# A minibinder against bacterial ribosomal protein bS20

Let's begin with a lysine. It sat on a helix of our target, the bacterial small ribosomal subunit protein bS20, and in the starting complex it met both hydrophobic and acidic side chains of an 88-residue minibinder. Every structure and binding effect I describe came from computation, not laboratory measurement.

Here is the target: MANIKSAKKRAKQSEKNRIQNLSRKTAIKTAVKKVLVAIDKKTSIEETQALLSDVAAKLARAKGKNLIHRNTASRKLSRLAKRVNKFVTEQSAQA

Here is the starting binder: PPSDDEKDLIVAGALLRYGKRTNVMRRAIEEGRIRSLDELRAEAARYKARELDALRRNGVSEAEIREVSDMFDESRDVLIELFRRRRQ

In silico complex, binder last:
Amino acid sequence: MANIKSAKKRAKQSEKNRIQNLSRKTAIKTAVKKVLVAIDKKTSIEETQALLSDVAAKLARAKGKNLIHRNTASRKLSRLAKRVNKFVTEQSAQA
Amino acid sequence: PPSDDEKDLIVAGALLRYGKRTNVMRRAIEEGRIRSLDELRAEAARYKARELDALRRNGVSEAEIREVSDMFDESRDVLIELFRRRRQ
């Protein structure tokens, strides 16, 4: 019966890990949405760039923990960075 | 050699850094700290070369480098127009 107690402890830790990983993935999705909203509402260039930096930092941490599919997340970041660059260019033209 | 994922992160970093430089240059133009079109062009060219060379060293495809280069040129051209308007 020692194996039953060890299996119970292992299952509890596995569920905690699952909840933490879902929270981390949700935080990344929220950070991406904040950049898109900032672009749409024409928020300041500096704030939008800071939000993009936050997405990049979160993705770097998640990549190191193998929490996300690398190709999709990195490609989404590259595309998001291109959109932010276009936004900076457009806002500079209106100055 | 960098993986495809690492190349995407490298491209994203280049765009973020160049965008921040573009905004610094925009403010410098508005504050009268850029004295000539030659100075503006030289500064933009230096940052563009640095970032594109880094992309090439890391094996980013020539097609992606061309796209990024065009985006940098568009940013430079907007700053050139801003400079001309502010000097009239």

That lysine was the target's K82. The binder faced the site with helices 1 and 3. Each variant was built on and compared with the current lead, initially the starting design.

## Along helix 1

We start with G19D/E30L, both in helix 1. The binder's G19 made a backbone hydrogen bond to the target's Q49, while E30 only grazed the target's A95. These mutations were predicted to compromise affinity severely. No reliable bound structure emerged. Aspartate may have crowded a close approach between the chains, although E30L could also have contributed.

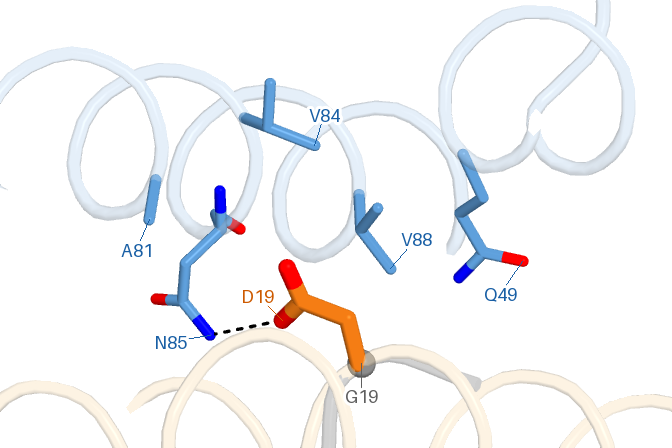
G19D near the target's Q49, N85 and V88, with the old side chain gray, the new one orange and target residues blue. These views use one predicted model apiece and draw its polar contacts as dashes; the text goes by what most predictions agree on, which may be fewer bonds.

In L15S/R26H, the binder's L15 had rested against the target's A81, K82 and N85, and R26 against the target's S92. Here's my read of the prediction: probably a large loss in affinity. The model could not place the binder confidently. Serine plausibly gave up too much hydrophobic surface, but the histidine's share was unknown.

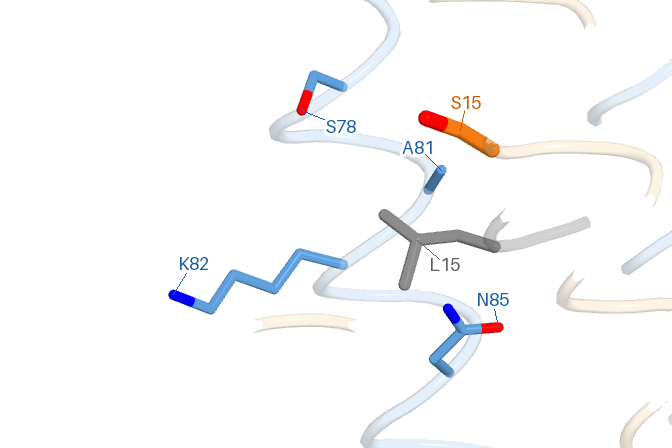
L15S beside the target's S78, A81, K82 and N85.

L9F/K20S changed a leucine lying against the target's K63 and S74, and a lysine brushing its Q49 and S53. At a quick pass, the pair seemed to hurt predicted binding. F9 added the target's L77 to its neighbours, and S20 only skimmed Q49. Further along, the binder's T22 lost the target's V88, and N23 lost I45 and E46. The helix may have shifted, through either mutation.

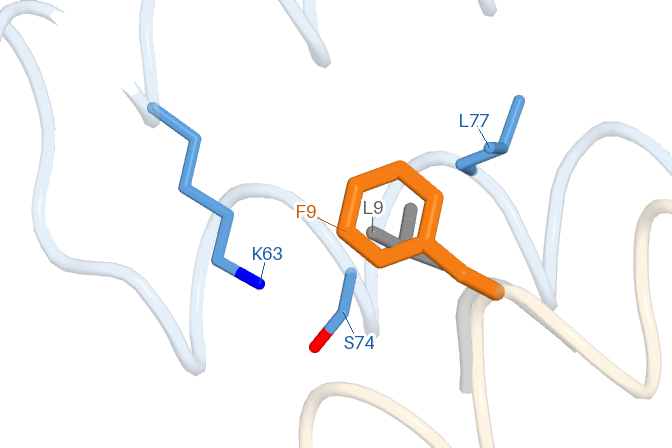
L9F with the target's K63, S74 and L77.

## The charged contacts and the rim

R27E/E64D altered salt bridges from both helices: the binder's R27 to the target's E46, and helix 3's E64 to the target's R75 and K82. Together, these mutations strongly disfavored binding in the model. No trustworthy complex formed. I suspect repulsion from E46, the shorter reach of aspartate, or both.

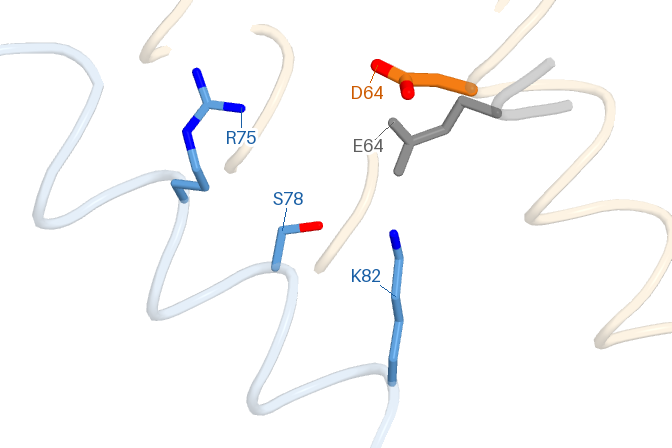
E64D near the target's R75, S78 and K82.

S3A changed a binder loop residue that just reached the target's R70. The mutation was predicted to spare affinity, and the lead stayed as it was. Alanine made no lasting contact, while the binder's D5 gained a salt bridge to the target's K63 and a backbone hydrogen bond to S74. The serine apparently contributed little.

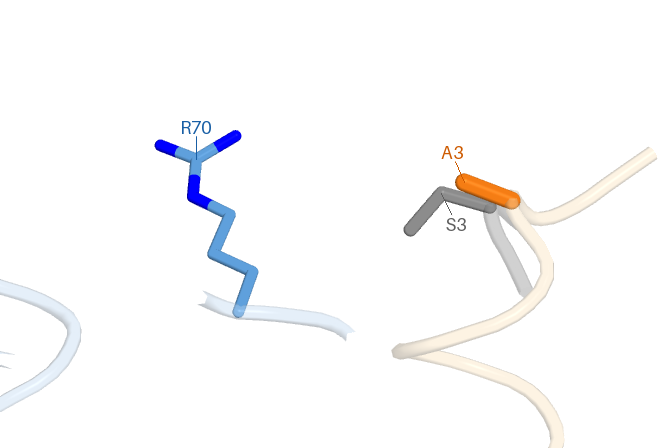
S3A near the target's R70.

K20N changed only the binder lysine that brushed the target's Q49 and S53. My read here was a probable loss in predicted affinity. Asparagine stayed faintly in touch with Q49, and the binder's L16 lost the target's S53, although D5 gained bonds to K63 and S74. Lysine's length or charge may have mattered more than its light contacts suggested.

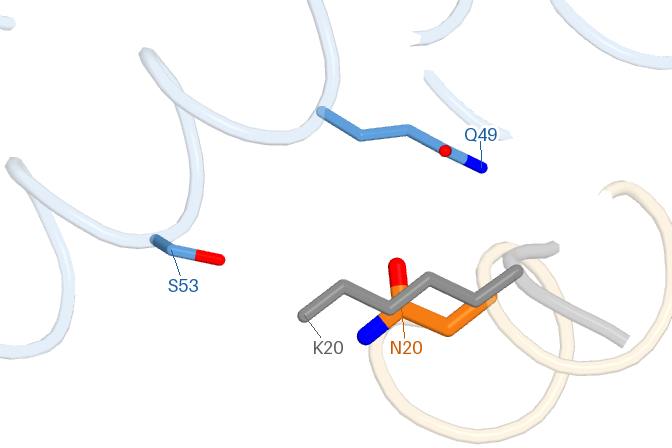
K20N with the target's Q49 and S53.

## The central face and its flanks

L15M/E64Q changed the binder leucine on the target's A81, K82 and N85, and the glutamate paired with R75 and K82. A quick look showed predicted binding badly hurt. The binder had no convincing placement. Glutamine cannot form salt bridges, and methionine might have fitted differently, but their effects could not be separated.

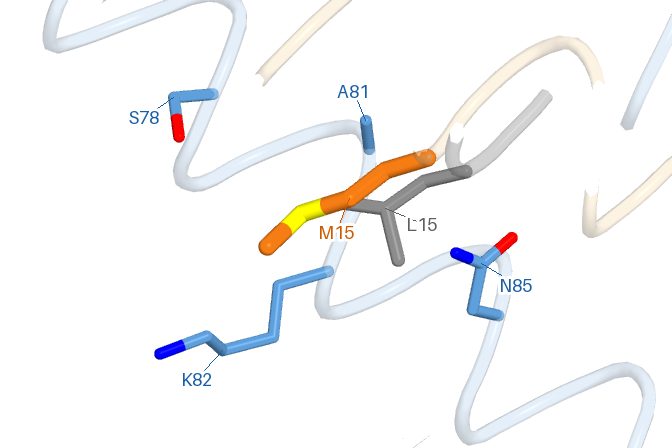
L15M beside the target's S78, A81, K82 and N85.

In L16G/N23W, the binder's L16 had leaned on the target's L52 and S53, while N23 touched I45 and hydrogen-bonded to E46. These helix 1 mutations disfavored modelled binding. Tryptophan kept asparagine's partners and added the target's V88, Q91 and S92, and the binder's R26 bonded to the backbone at S92 and Q94. However, G16 held no stable contact, and the binder's L82 left the target's A95. Glycine's lost packing and poor helix propensity may have outweighed the additions.

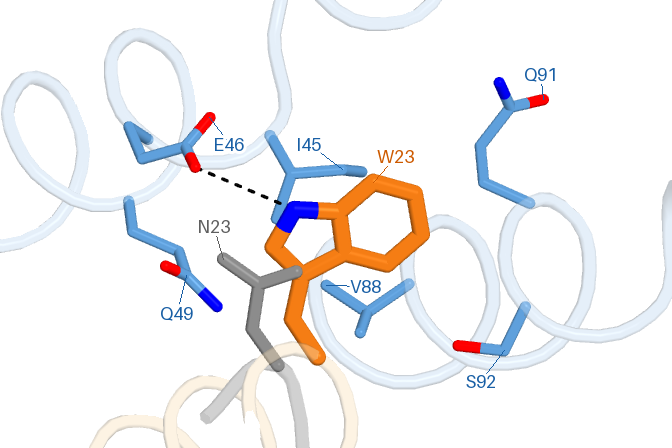
N23W among the target's I45, E46, V88, Q91 and S92.

L15R changed just the binder leucine against the target's A81, K82 and N85. The mutation was predicted to compromise affinity heavily. Arginine hydrogen-bonded to the target's S78 and stayed against A81 and K82, but the binder's E64 lost its bridges to R75 and K82, and E67 stopped packing against K82. A positive charge beside that lysine probably disrupted its surroundings.

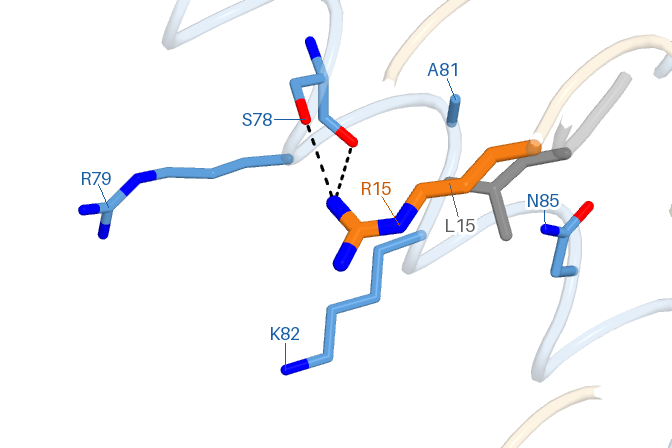
L15R with the target's S78, R79, A81, K82 and N85.

A12N/E67A replaced helix 1's alanine against the target's L77, and a helix 3 glutamate that both lay along and ion-paired with K82. I read the prediction as a probable steep loss in affinity. No dependable complex appeared. A larger polar group facing leucine could explain that, as could the missing charge.

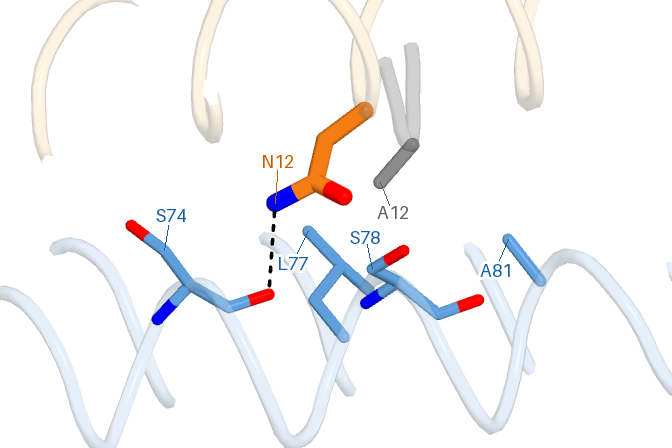
A12N near the target's S74, L77, S78 and A81.

## Opposite the target's Q49

K20H returned to the binder lysine at the edge of the target's Q49 and S53. On a quick pass, it seemed to hurt computed binding. Histidine only grazed Q49, and nothing else changed notably. Contacts explained little, though like serine and asparagine, histidine lacks lysine's reach and reliable positive charge.

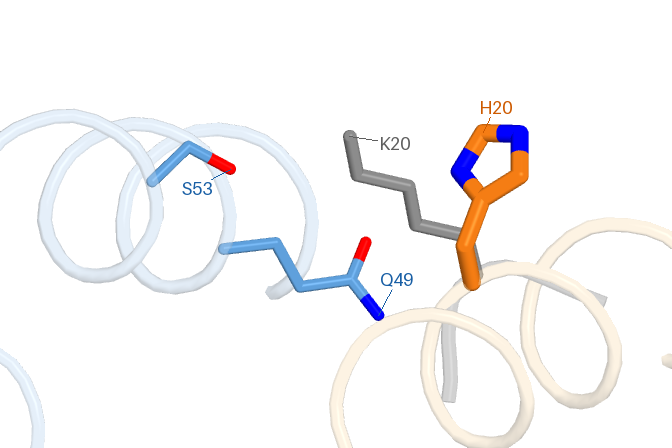
K20H beside the target's Q49 and S53.

G19K changed only the binder glycine whose backbone bonded to the target's Q49. Within this part of the interface, lysine sharply disfavored predicted binding. The model settled on no confident arrangement. With both acidic and basic replacements now tried, limited room looked a likelier explanation than the sign of the charge.

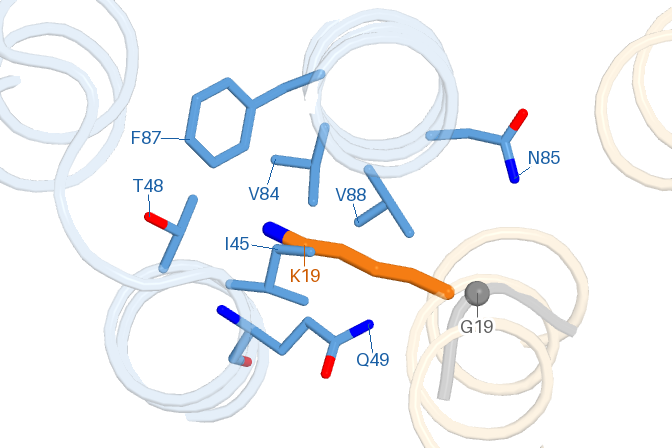
G19K laid onto the earlier design's pose, near the target's Q49, V84, N85 and V88.

## The hydrophobic contacts

L9M replaced the binder leucine against the target's K63 and S74. The mutation was predicted to boost affinity, and this variant became the current lead. Methionine lay against the target's S74 and L77, and the binder's D5 bridged to K63. Neither feature alone explained the gain, since both had appeared in variants that did not improve. Perhaps a flexible, unbranched chain reached L77 with less strain.

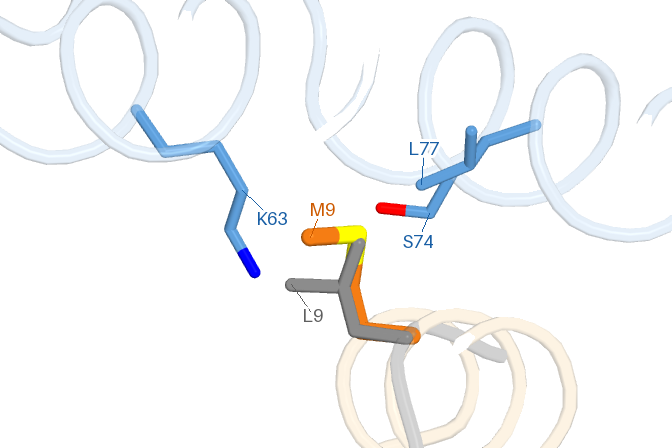
L9M with the target's K63, S74 and L77.

On that background came L16I/V78A. The binder's L16 had touched the target's L52 and S53, and V78, in helix 3, had touched T89, S92 and A93. Here's my read of the model: probably a gain in affinity, so both mutations were carried forward. Isoleucine kept only L52, and alanine kept all of valine's partners. The contacts did not explain the gain. Alanine's helix preference might have helped, but neither mutation was tested alone.

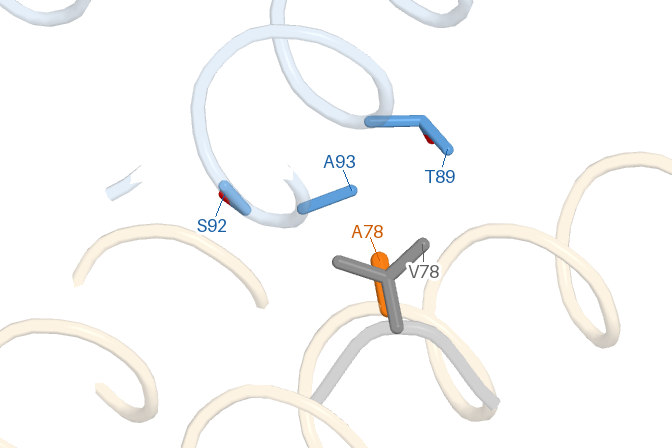
V78A against the target's T89, S92 and A93.

## Around the target's N85

G19N again replaced the binder glycine bonded to the target's Q49. At first pass, it seemed to hurt predicted binding. Asparagine kept that backbone bond and both touched and hydrogen-bonded to the target's N85, to which the binder's S75 also bonded. Meanwhile, the binder's R85 lost a hydrogen bond the lead made to the target's A95 backbone. The new bonds apparently did not repay the cost of fitting a side chain here.

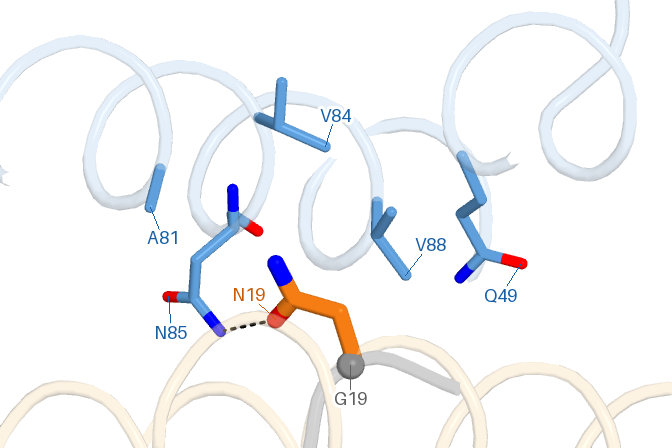
G19N near the target's Q49, A81, V84, N85 and V88.

L15V/G19N paired that mutation, at the glycine bonded to the target's Q49, with a shortening of the leucine on A81, K82 and N85. The combination strongly disfavored modelled binding, more than G19N alone. N19 again engaged the target's N85, but V15 no longer reached it, and the binder's M71 lost a contact the lead made with the target's K86. Valine seemed to deepen the loss in this setting.

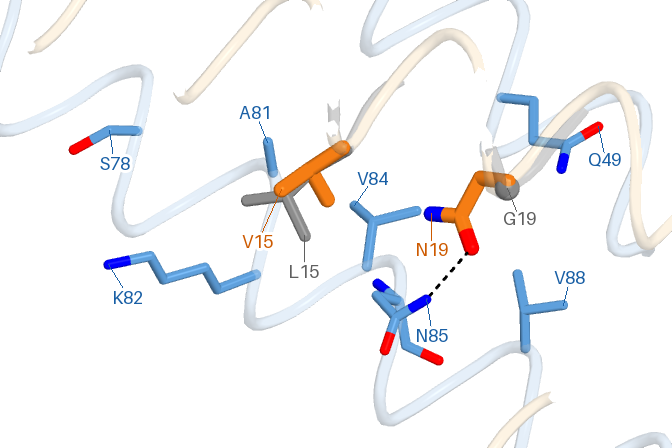
L15V/G19N with the target's Q49, A81, K82 and N85.

G19N/S75A changed the same glycine at the target's Q49 and the helix 3 serine hydrogen-bonded to the target's T89. The mutations were predicted to compromise affinity. N19 behaved as before, A75 hardly met T89, and the binder's R26 lost the lead's salt bridge to the target's E46. The loss resembled that of G19N alone, leaving the serine's value uncertain.

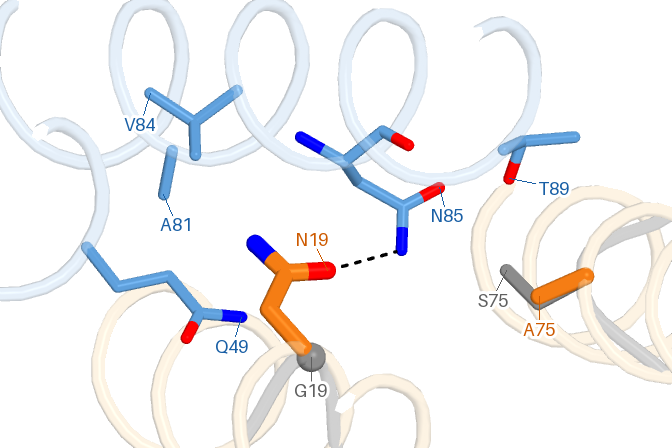
G19N/S75A near the target's Q49, N85 and T89.

L15V/N23I changed the binder leucine on the target's A81, K82 and N85, and the asparagine at I45 and E46. My read of the prediction: probably no real difference, so the lead was retained. Valine kept leucine's partners this time, and I23 lay against the target's I45, E46, Q49 and V88. Hydrogen bonds from the binder's N23 and G19 disappeared, as did R26's salt bridge. Extra hydrophobic packing may have offset those losses, and valine's effect seemed to depend on its neighbours.

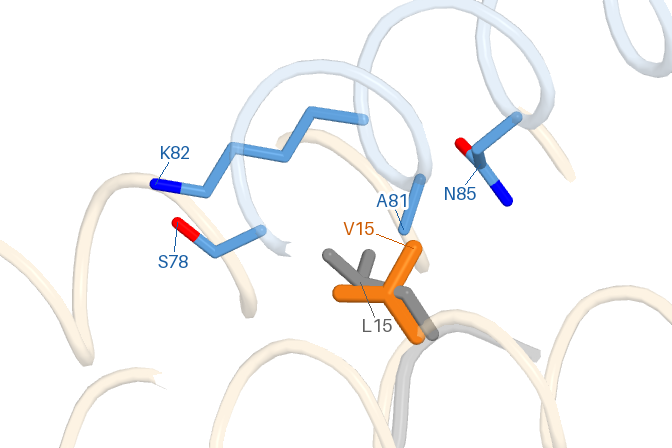
L15V beside the target's S78, A81, K82 and N85.

## What the target wants

The best design overall carried L9M/L16I/V78A. It was predicted to bind better than the start, with a confidently modelled interface.

Here is its sequence: PPSDDEKDMIVAGALIRYGKRTNVMRRAIEEGRIRSLDELRAEAARYKARELDALRRNGVSEAEIREVSDMFDESRDALIELFRRRRQ

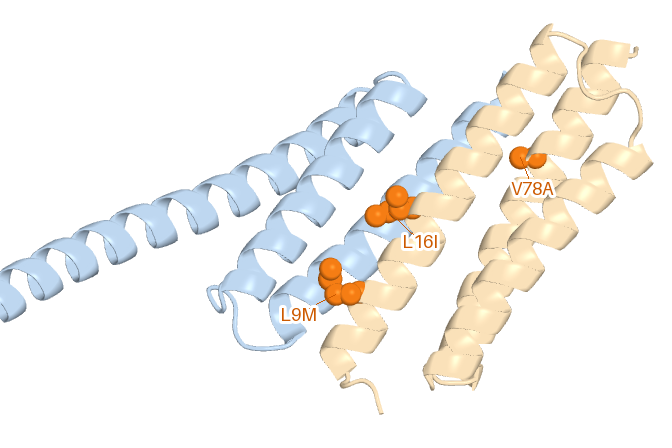
The final complex, with the target pale blue, the binder pale orange and side chains that differ from the start as orange spheres.

The predictions favored a hydrophobic stripe along the binder's helix 1: methionine at 9 and alanine at 12 against the target's L77, leucine at 15 across A81, K82 and N85, and isoleucine at 16 on L52. They favored glycine at binder position 19 and lysine at 20. In helix 3, the best design placed M71 against the target's K82, N85 and K86, and a small alanine at 78 against T89, S92 and A93.

Complementary charges framed that packing, with the binder's E64 and E67 at the target's K82, D5 at K63, and R26 and R27 at E46. The predictions favored keeping E64, E67 and R27, although each was changed only alongside another mutation.

Above all, they argued against arginine at binder position 15, added side chains at 19, and asparagine or histidine at 20, even where a replacement brought new hydrogen bonds.